# Side-chain swaps in a nanobody against ribosomal protein uS17

The target was small ribosomal subunit protein uS17 from an unclassified Candidatus Dependentiae bacterium.

Target sequence: MAASKQVKKEQKTTVGVVVSSGKMQKTVAVQVTRQFAHPLYKKVVRVRKTYKVHDEQEQARSGDIVEIYEGRHMSKTKYMYLSRVVTPAA

Starting nanobody, numbered sequentially rather than by an antibody scheme: QVQLQESGGGLVQAGGSLRLSCAVSGSLSSNYVLGWYRQAPGKQREFVASIDSDDYTNYRDSVKGRFTISRDNAKNTVYLQMNSLKPEDTAVYYCNALDIPDYYYSDYKLYWGQGTQVTVSS

Here is the predicted structure of the unmutated complex.
């Protein structure tokens, strides 16, 4: 029996909407609204945050629904990366 | 679970106005985005406008100042008011809903309507 290779990729992605494209090279602005319990107050809060998302192949356009993830070893600023475009292209 | 039905399309002369409606049946979570997209024959579907559950709006540059997205929560309906229409606005217009109850696990639902035709004659 050949050794099986199991790779479990725990990729935490989130969904957002591209709100700006074409202003920065290989970068889109993606708005994400998320819910979480505040660690001190235990209230559910909703936070809208816009991320600068790396889009190496410039495939995302304004209005697209996209999946993004946080990359490891970010330098001075956290970078989010485009995982895929969810909006169907006709 | 969620269904979207567009209405209000039709034939209009350039410079005219139309109001599109999108009736939402079923329940969205407290965290969602409603949007309008359009597709002309032989072209890719393109974004027009969106409004989120906090009434935050975004518009395609070519429609800013002419189109307005709005929402009536009592009627569970989203609208697209289209003013100063141009022949290049001719397309099938689609409503969609992006429901995002939990962003940690990419647990979202994306719903599309059937589309409504808008034709702008010169």
């Amino acid at each position: 029996m050949a050794a099986s290779k199991q790779v479990k990729k725990e990729q935490k992605t989130t969904v957002g909407v591209v709100v700006s494209s074409g202003k920065m090279q290989k970068t889109v602005a993606v708005q994400v609204t998320r819910q979480f319990a505040h660690p001190l107050y235990k209230k559910v809060v909703r936070v809208r945050k816009t991320y600068k998302v790396h889009d190496e192949q410039e495939q995302a356009r304004s209005g697209d629904i996209v999946e993004i993830y946080e990359g490891r070893h970010m330098s001075k600023t956290k970078y989010m990366y485009l995982s895929r475009v969810v909006t169907p292209a006709a | 679970q969620v269904q979207l039905q567009e209405s209000g399309g039709g034939l209009v002369q350039a410079g005219g106005s139309l109001r599109l409606s999108c009736a939402v049946s079923g329940s969205l979570s407290s965290n969602y985005v409603l949007g309008w997209y359009r597709q002309a024959p032989g072209k890719q579907r393109e974004f027009v406008a969106s409004i989120d559950s906090d009434d935050y709006t975004n518009y395609r540059d070519s429609v800013k100042g002419r189109f307005t997205i709005s929402r009536d929560n009592a009627k569970n309906t989203v609208y697209l008011q289209m003013n100063s229409l141009k022949p290049e606005d001719t397309a099938v217009y689609y409503c969609n809903a992006l429901d995002i109850p939990d962003y940690y696990y990419s647990d979202y639902k994306l719903y599309w309507g059937q589309g409504t035709q808008v034709t702008v004659s010169s």

Every structure and outcome here is a prediction, and none comes from a binding experiment.

1. Tyr108Asn underperformed badly in silico against the starting design, which served as the reference. In the binder's CDR3, Tyr108 had rested against the target's Val15, Glu67 and Val86 while hydrogen bonding to Glu67 and Arg84. The mutant could not be placed reliably on the target. Asparagine can also hydrogen bond, but it probably lacked the reach and broad surface of the ring.

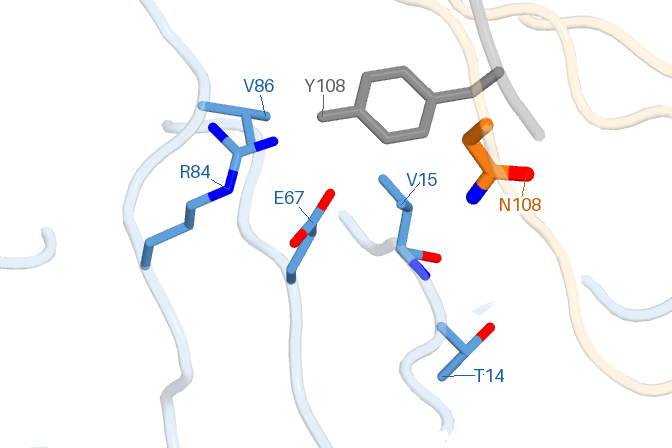
Tyr108Asn near target Val15, Glu67, Arg84 and Val86, with the old side chain gray, the new one orange and the target's residues blue. Throughout, dashed lines are the polar contacts of just the one model drawn; the discussion ignores those that don't recur across predictions.

2. Asn31Phe/Asp52Tyr/Leu98Pro/Pro101Lys was computed to be highly unfavorable, and its binding mode was uncertain. The swaps removed CDR1 Asn31, which hydrogen bonded to the backbone of target Thr33, and CDR2 Asp52, which formed a salt bridge with target Arg48. In CDR3, Leu98 had covered target Val15 and Ile65, while Pro101 only grazed the surface. Any of these changes could have contributed.

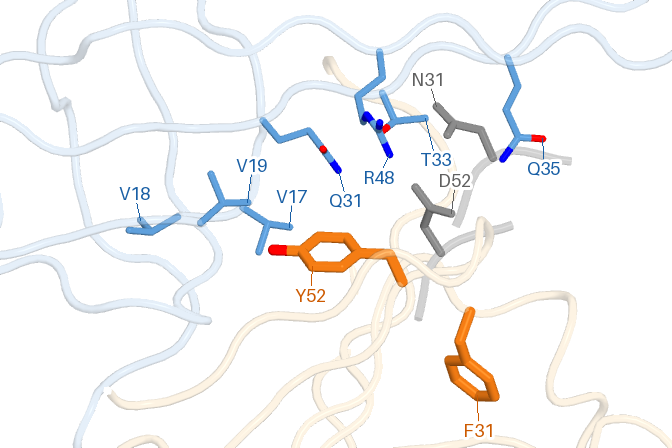
Asp52Tyr and Asn31Phe near target Val17, Thr33, Gln35 and Arg48.

3. Val33Phe/Leu98Gly/Tyr104Asp also underperformed by a wide margin, with no dependable pose. Binder Val33 had touched target Val17, and Tyr104 had no consistent partner. Phenylalanine may have crowded the nonpolar patch, or glycine may have left target Val15 and Ile65 exposed, but the swaps were not separated.

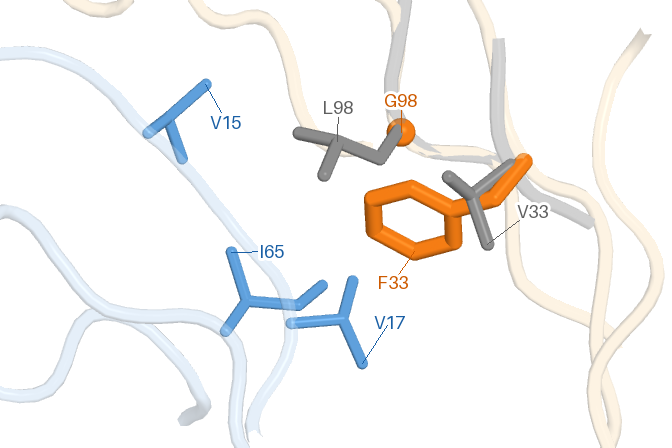
Val33Phe and Leu98Gly, laid onto the reference pose, near target Val15, Val17 and Ile65.

4. Asn31Thr/Asp52Glu/Tyr56Glu/Ser106Asn was computed to be unfavorable, and its placement was unresolved. Besides altering the binder's links to target Thr33 and Arg48, it replaced Tyr56, which leaned on target Gln31, and Ser106, which hydrogen bonded to the backbone of target Thr13. All the new side chains were polar, so polarity alone seemed insufficient.

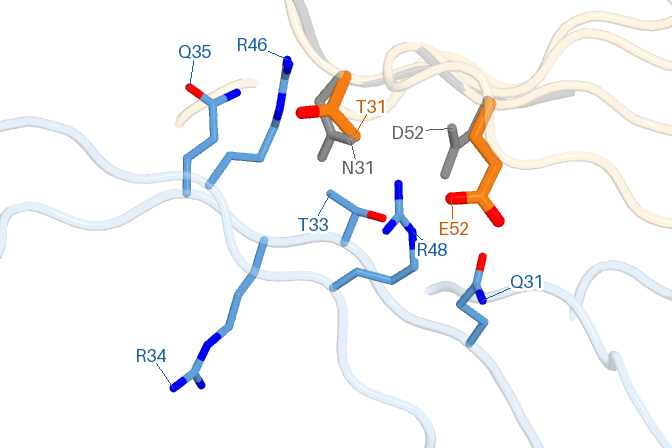
Asn31Thr and Asp52Glu, laid onto the reference pose, near target Gln31, Thr33 and Arg48.

5. Asn31Ser/Asp54Glu/Ile100Asn/Tyr103Asn underperformed in silico, again without a trustworthy pose. Binder Asp54 had paired with target Arg46 and Arg48, and glutamate kept that charge on a longer arm. Position 100 traded a nonpolar contact with target Val15 for a polar amide, plausibly a poor match. The Asn31 side chain that bonded to target Thr33 went too, as did the peripheral Tyr103.

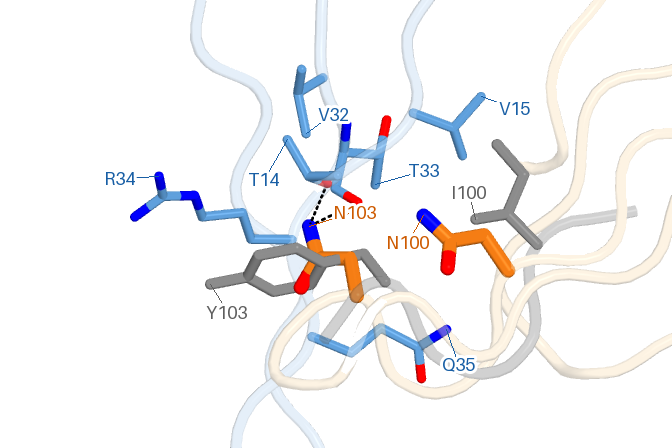
Tyr103Asn and Ile100Asn near target Val15, Thr33, Arg34 and Gln35.

6. Ser30Asn/Tyr56Phe/Tyr105Phe was computed to be about neutral, so the reference stayed. Binder position 30 lost its hydrogen bond to target Gln35 but kept its backbone bond to Arg46. Phe56 still lay against target Gln31, and Phe105 met target Lys12. Neither tyrosine hydroxyl appeared essential.

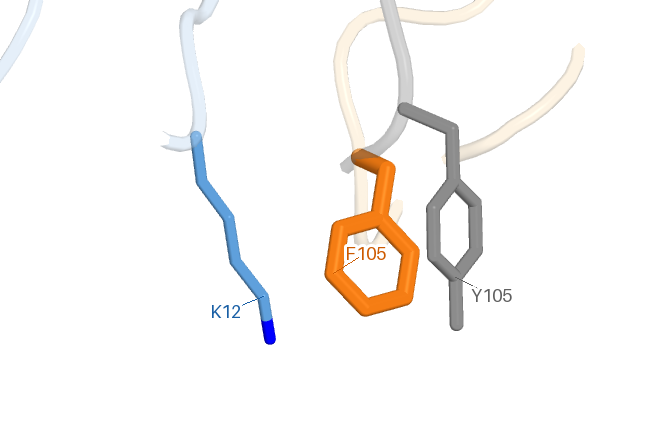
Tyr105Phe beside target Lys12.

7. Asp54Asn/Tyr103Phe/Tyr108Leu underperformed severely in silico, and no convincing complex emerged. Asn54 lacked the charge that had attracted target Arg46 and Arg48. Leu108 could offer nonpolar surface to the target's valines, but no side-chain hydrogen bonds to Glu67 or Arg84. Either loss seemed a likelier cause than the small change at binder position 103.

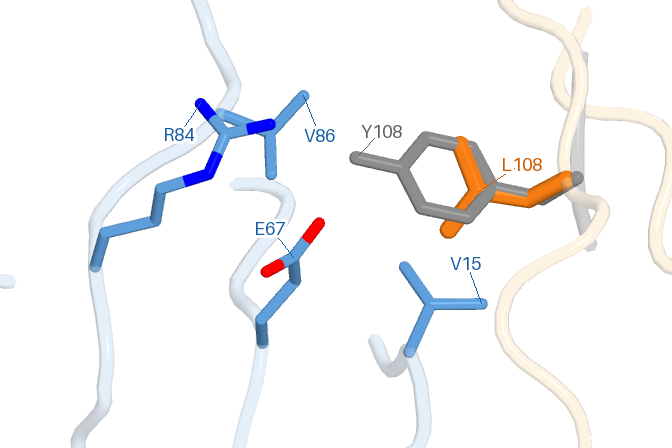
Tyr108Leu, laid onto the reference pose, near target Val15, Glu67, Arg84 and Val86.

8. Asp54Leu/Tyr56Val/Asn58Gly/Tyr103Ile was computed to be unfavorable, with the docking left in doubt. Much of the binder's CDR2 changed at once. It gave up an acid facing the target's arginines, the ring against target Gln31 and the side chain against target Val19. Ile103 replaced a residue that had only brushed target Gln35.

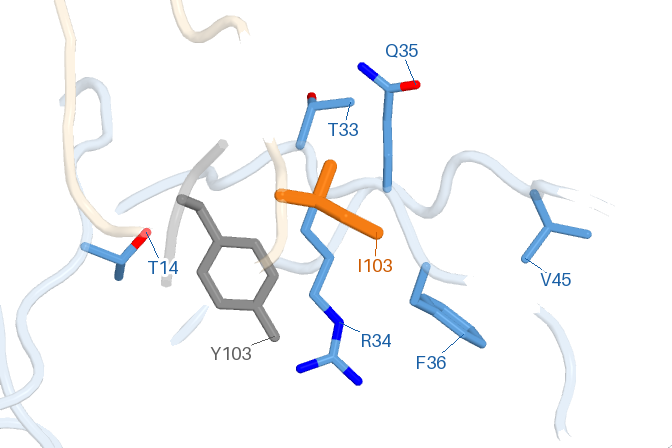
Tyr103Ile, laid onto the reference pose, near target Thr33, Arg34, Gln35 and Phe36.

9. Asp52Arg/Tyr103Glu/Tyr104Met underperformed heavily in silico and had no reliable pose. Binder residues 103 and 104 had made little contact, whereas Asp52 had been paired with target Arg48. Repulsion between the new arginine and Arg48 was a reasonable suspect, though it was not tested alone.

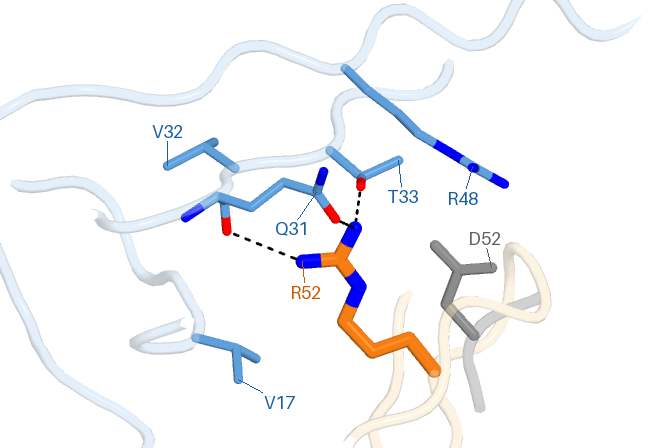
Asp52Arg near target Val17, Gln31, Thr33 and Arg48.

10. Tyr104Lys performed about level with the reference in silico and was not kept. Neither side chain held a lasting contact with the target, which probably explained the tolerance. Elsewhere, binder Asn31 no longer nestled against target Thr33, at no evident cost.

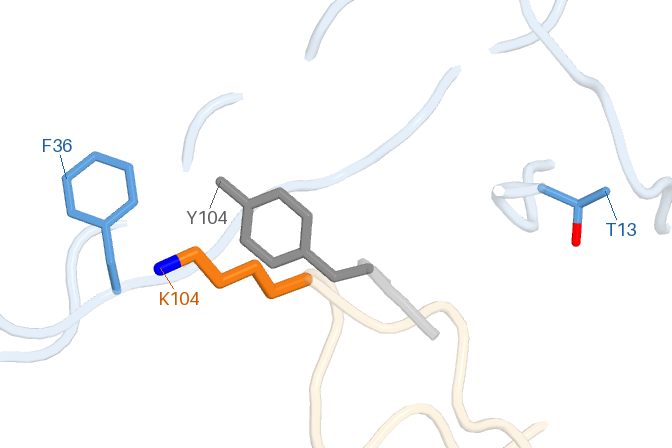
Tyr104Lys with target Thr13 and Phe36.

11. Ser53His/Asp54Tyr/Ile100Trp was computed to be strongly unfavorable, and the nanobody's position became uncertain. Rings replaced binder Ser53 at the edge of target Arg46, Asp54 between the arginines and Ile100 against target Val15. Crowding, the lost charge or both may have been responsible.

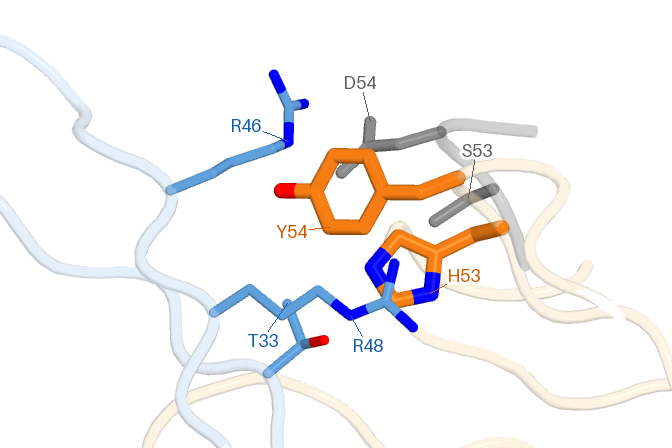
Asp54Tyr and Ser53His near target Thr33, Arg46 and Arg48.

12. Tyr108His underperformed in silico, though less sharply than the asparagine mutant. Its pose was unreliable too. Histidine retained a ring and hydrogen-bonding groups, but was probably too short to cover the target's valines while reaching Glu67 and Arg84 as tyrosine had.

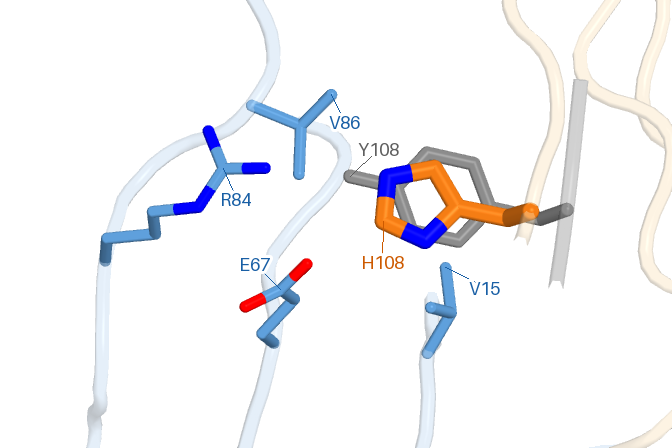
Tyr108His near target Val15, Glu67, Arg84 and Val86.

13. Asn31Tyr outperformed the starting design in silico and became the reference. Where asparagine had bonded to the backbone of target Thr33, tyrosine hydrogen bonded to that residue and lay against both it and target Arg46. The larger side chain may have helped by adding surface while keeping a polar link. Elsewhere, binder Tyr103 gained contact with target Phe36, and binder Val33 lost touch with target Val17.

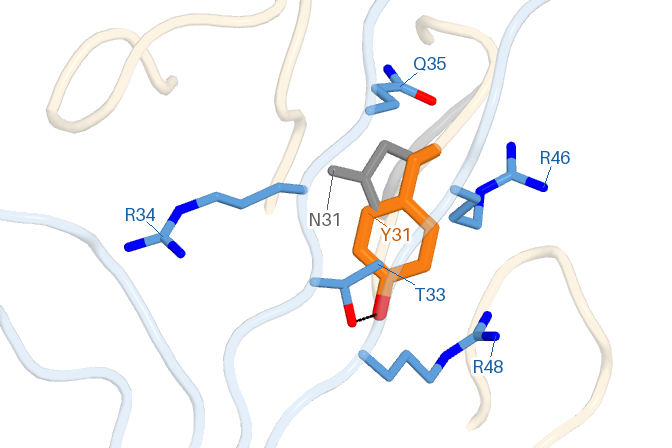
Asn31Tyr near target Thr33, Gln35 and Arg46.

14. Tyr103Ala was computed to make essentially no difference, and the reference was unchanged. The binder's ring had rested on target Gln35 and Phe36, while alanine found no regular partner. Those ring contacts apparently contributed little.

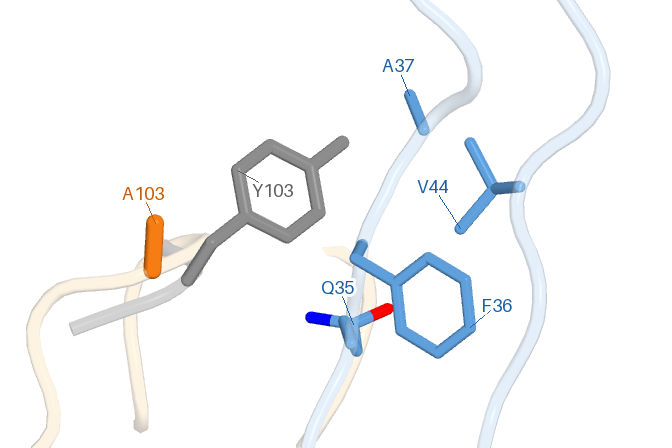
Tyr103Ala near target Gln35 and Phe36.

15. Tyr31Lys/Tyr56Ser/Tyr105His fell far short of the reference in silico, with no credible placement. In the reference, binder Tyr31 had met target Thr33 and Arg46, Tyr56 had met Arg48, and Tyr105 had met Thr14 and Arg34. Each ring had thus been lying against an arginine. Losing that cover, or bringing lysine close to Arg46, could have hurt.

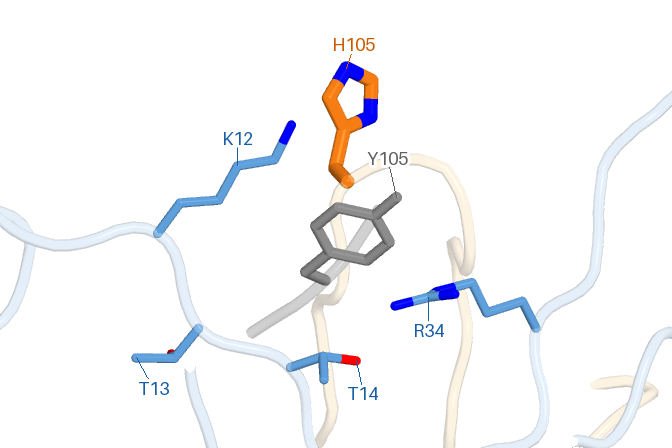
Tyr105His, laid onto the reference pose, near target Lys12, Thr14 and Arg34.

16. Tyr31Asn/Val33Leu/Pro101Leu/Tyr103Ala was computed to be favorable and became the new reference. The restored Asn31 bonded to the backbone of target Thr33 again and touched Gln35. Binder Leu33 reached target Val17, which the shorter valine had stopped contacting. Leu101 had no stable partner, but CDR3 sat differently: Ala103 formed a backbone-to-backbone hydrogen bond with target Val15, and Tyr104 and Ser106 bonded to target Thr14. Tyr104 also met target Arg34, while Ile100 left Val15 and Tyr105 left Arg34. Since Tyr103Ala alone had been neutral, the gain presumably needed some of the other swaps.

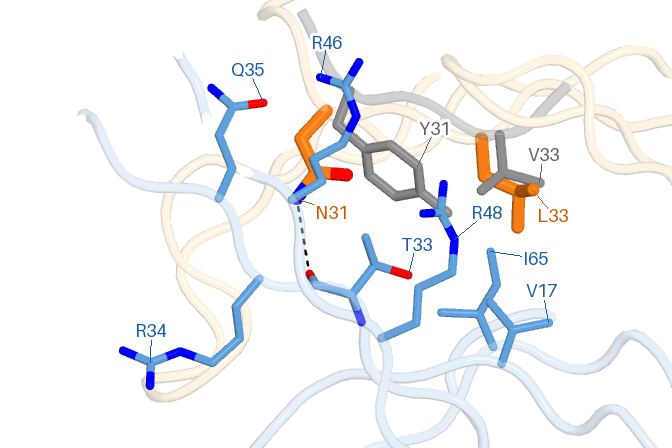
Tyr31Asn and Val33Leu near target Val17, Thr33, Gln35 and Arg46.

17. Asn58Ile/Asn96Tyr/Tyr104Asp outperformed that reference in silico and was carried forward. Binder Asp104 stayed against target Lys12 and Arg34, hydrogen bonded to Thr14 and added a salt bridge with Arg34, suiting this basic patch. Tyr96 settled onto target Ile65, which asparagine had only skimmed, while contact at position 58 remained light. Framework Tyr37 switched its hydrogen bond from target Gly63 to Asp64. No swap could take sole credit. Tyr104Asp had also been part of the unfavorable third mutant, but with different companions and before position 104 engaged the target.

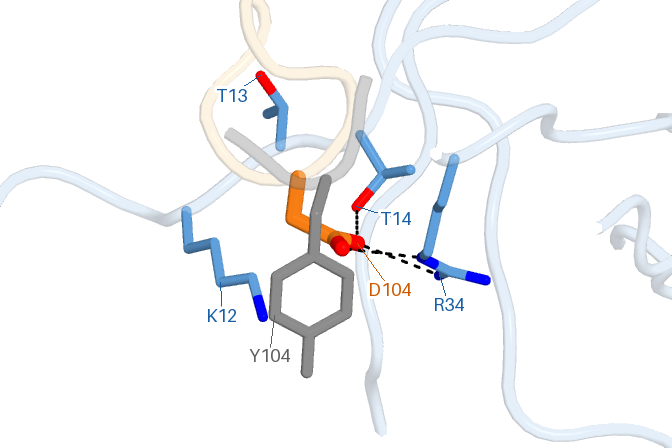
Tyr104Asp near target Lys12, Thr13, Thr14 and Arg34.

18. Tyr96Lys/Ser106Gly/Leu110Gln was computed to be unfavorable and was dropped. Binder Gly106 kept the backbone pairing with target Thr13, but lost serine's other hydrogen bonds to Thr13 and Thr14 and its contact with Glu67. Lys96 and Gln110 made only glancing contact where their predecessors had covered target Ile65 and Thr87. Framework Tyr37 also lost its bonds to target Asp64 and Thr87. New contacts elsewhere, including binder Ile100 with target Val15, apparently did not compensate.

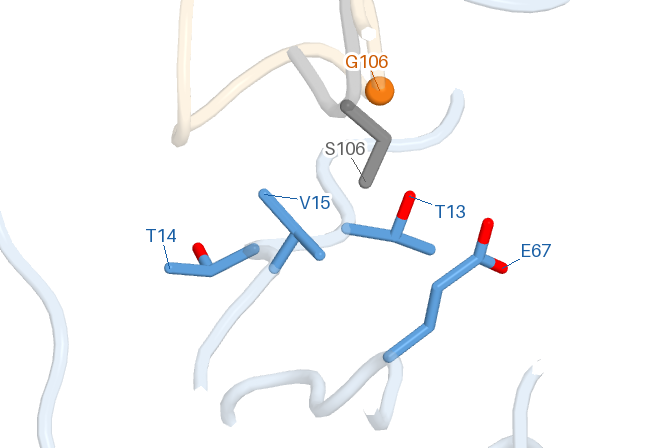
Ser106Gly near target Thr13, Thr14, Val15 and Glu67.

19. Leu33Val/Ile58Asn/Tyr96Asn/Ala103Tyr underperformed greatly in silico. These reversions removed the binder's contact with target Val17, loosened its hold on Ile65 and left position 58 marginal. Tyr103 spread across target Val15, Val32, Thr33 and Arg34 and bonded to the Thr33 backbone, but alanine's backbone pairing with Val15 disappeared. Binder Tyr37 again lost target Asp64 and Thr87. Asp104 and Leu101 remained, so they were evidently not enough to sustain the gains.

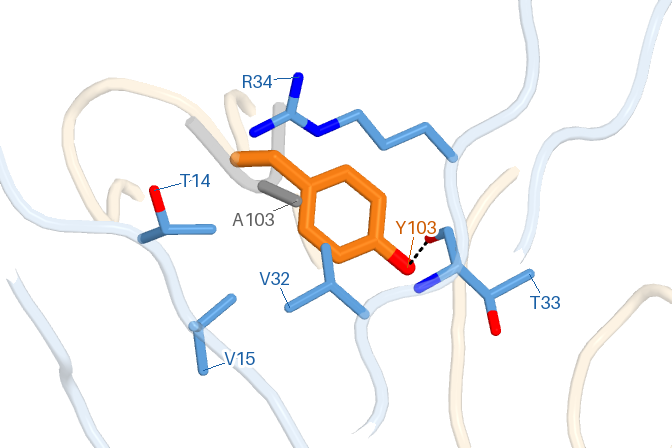
Ala103Tyr near target Val15, Val32, Thr33 and Arg34.

The best design overall was mutant 17, which differed from the start by Val33Leu/Asn58Ile/Asn96Tyr/Pro101Leu/Tyr103Ala/Tyr104Asp. It far outperformed the starting nanobody in silico, although its predicted interface was only moderately confident.

Final sequence: QVQLQESGGGLVQAGGSLRLSCAVSGSLSSNYLLGWYRQAPGKQREFVASIDSDDYTIYRDSVKGRFTISRDNAKNTVYLQMNSLKPEDTAVYYCYALDILDADYSDYKLYWGQGTQVTVSS

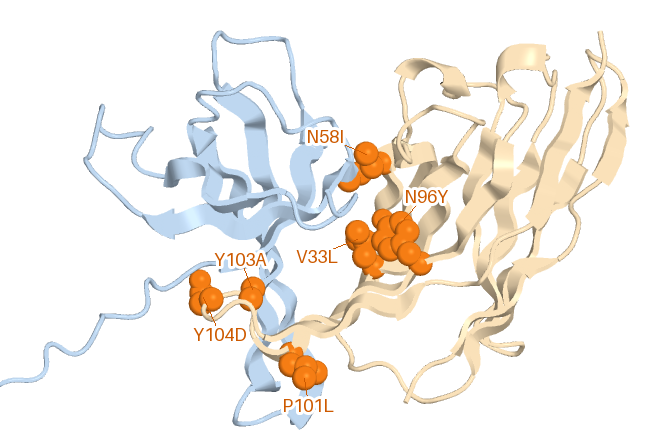
The final complex, with the target pale blue, the binder pale orange and the side chains that differ from the start as orange spheres.

The predictions favored a binder that met this target's arginines with acids and covered its exposed nonpolar strand residues. The clearest preference was for tyrosine at binder position 108, spanning target Val15 and Val86 while bonding to Glu67 and Arg84. Aspartates at binder positions 52 and 54 faced target Arg48 and Arg46, and one at 104 suited Arg34 once CDR3 lay close enough. Leucine at 33 reached target Val17, Tyr96 and Leu98 covered Ile65, and Leu110 met Thr87. Apart from position 108, these preferences rested on combined swaps.

Hydrogen bonds to the target's backbone completed the modelled interface, through binder Ser106 at Thr13 and Thr14, Ala103 at Val15, and Asn31 at Thr33. Tyrosine also served at position 31 in the starting background. The contacts did not explain what, if anything, Ile58 and Leu101 added.

The predictions argued against shortening Tyr108, replacing the CDR2 aspartates, placing positive charge beside the arginines, or trading the nonpolar cover and Ser106 for polar residues or glycine. Extra ring contacts at binder position 103 brought no evident benefit, so a larger side chain there was no assurance of a better design.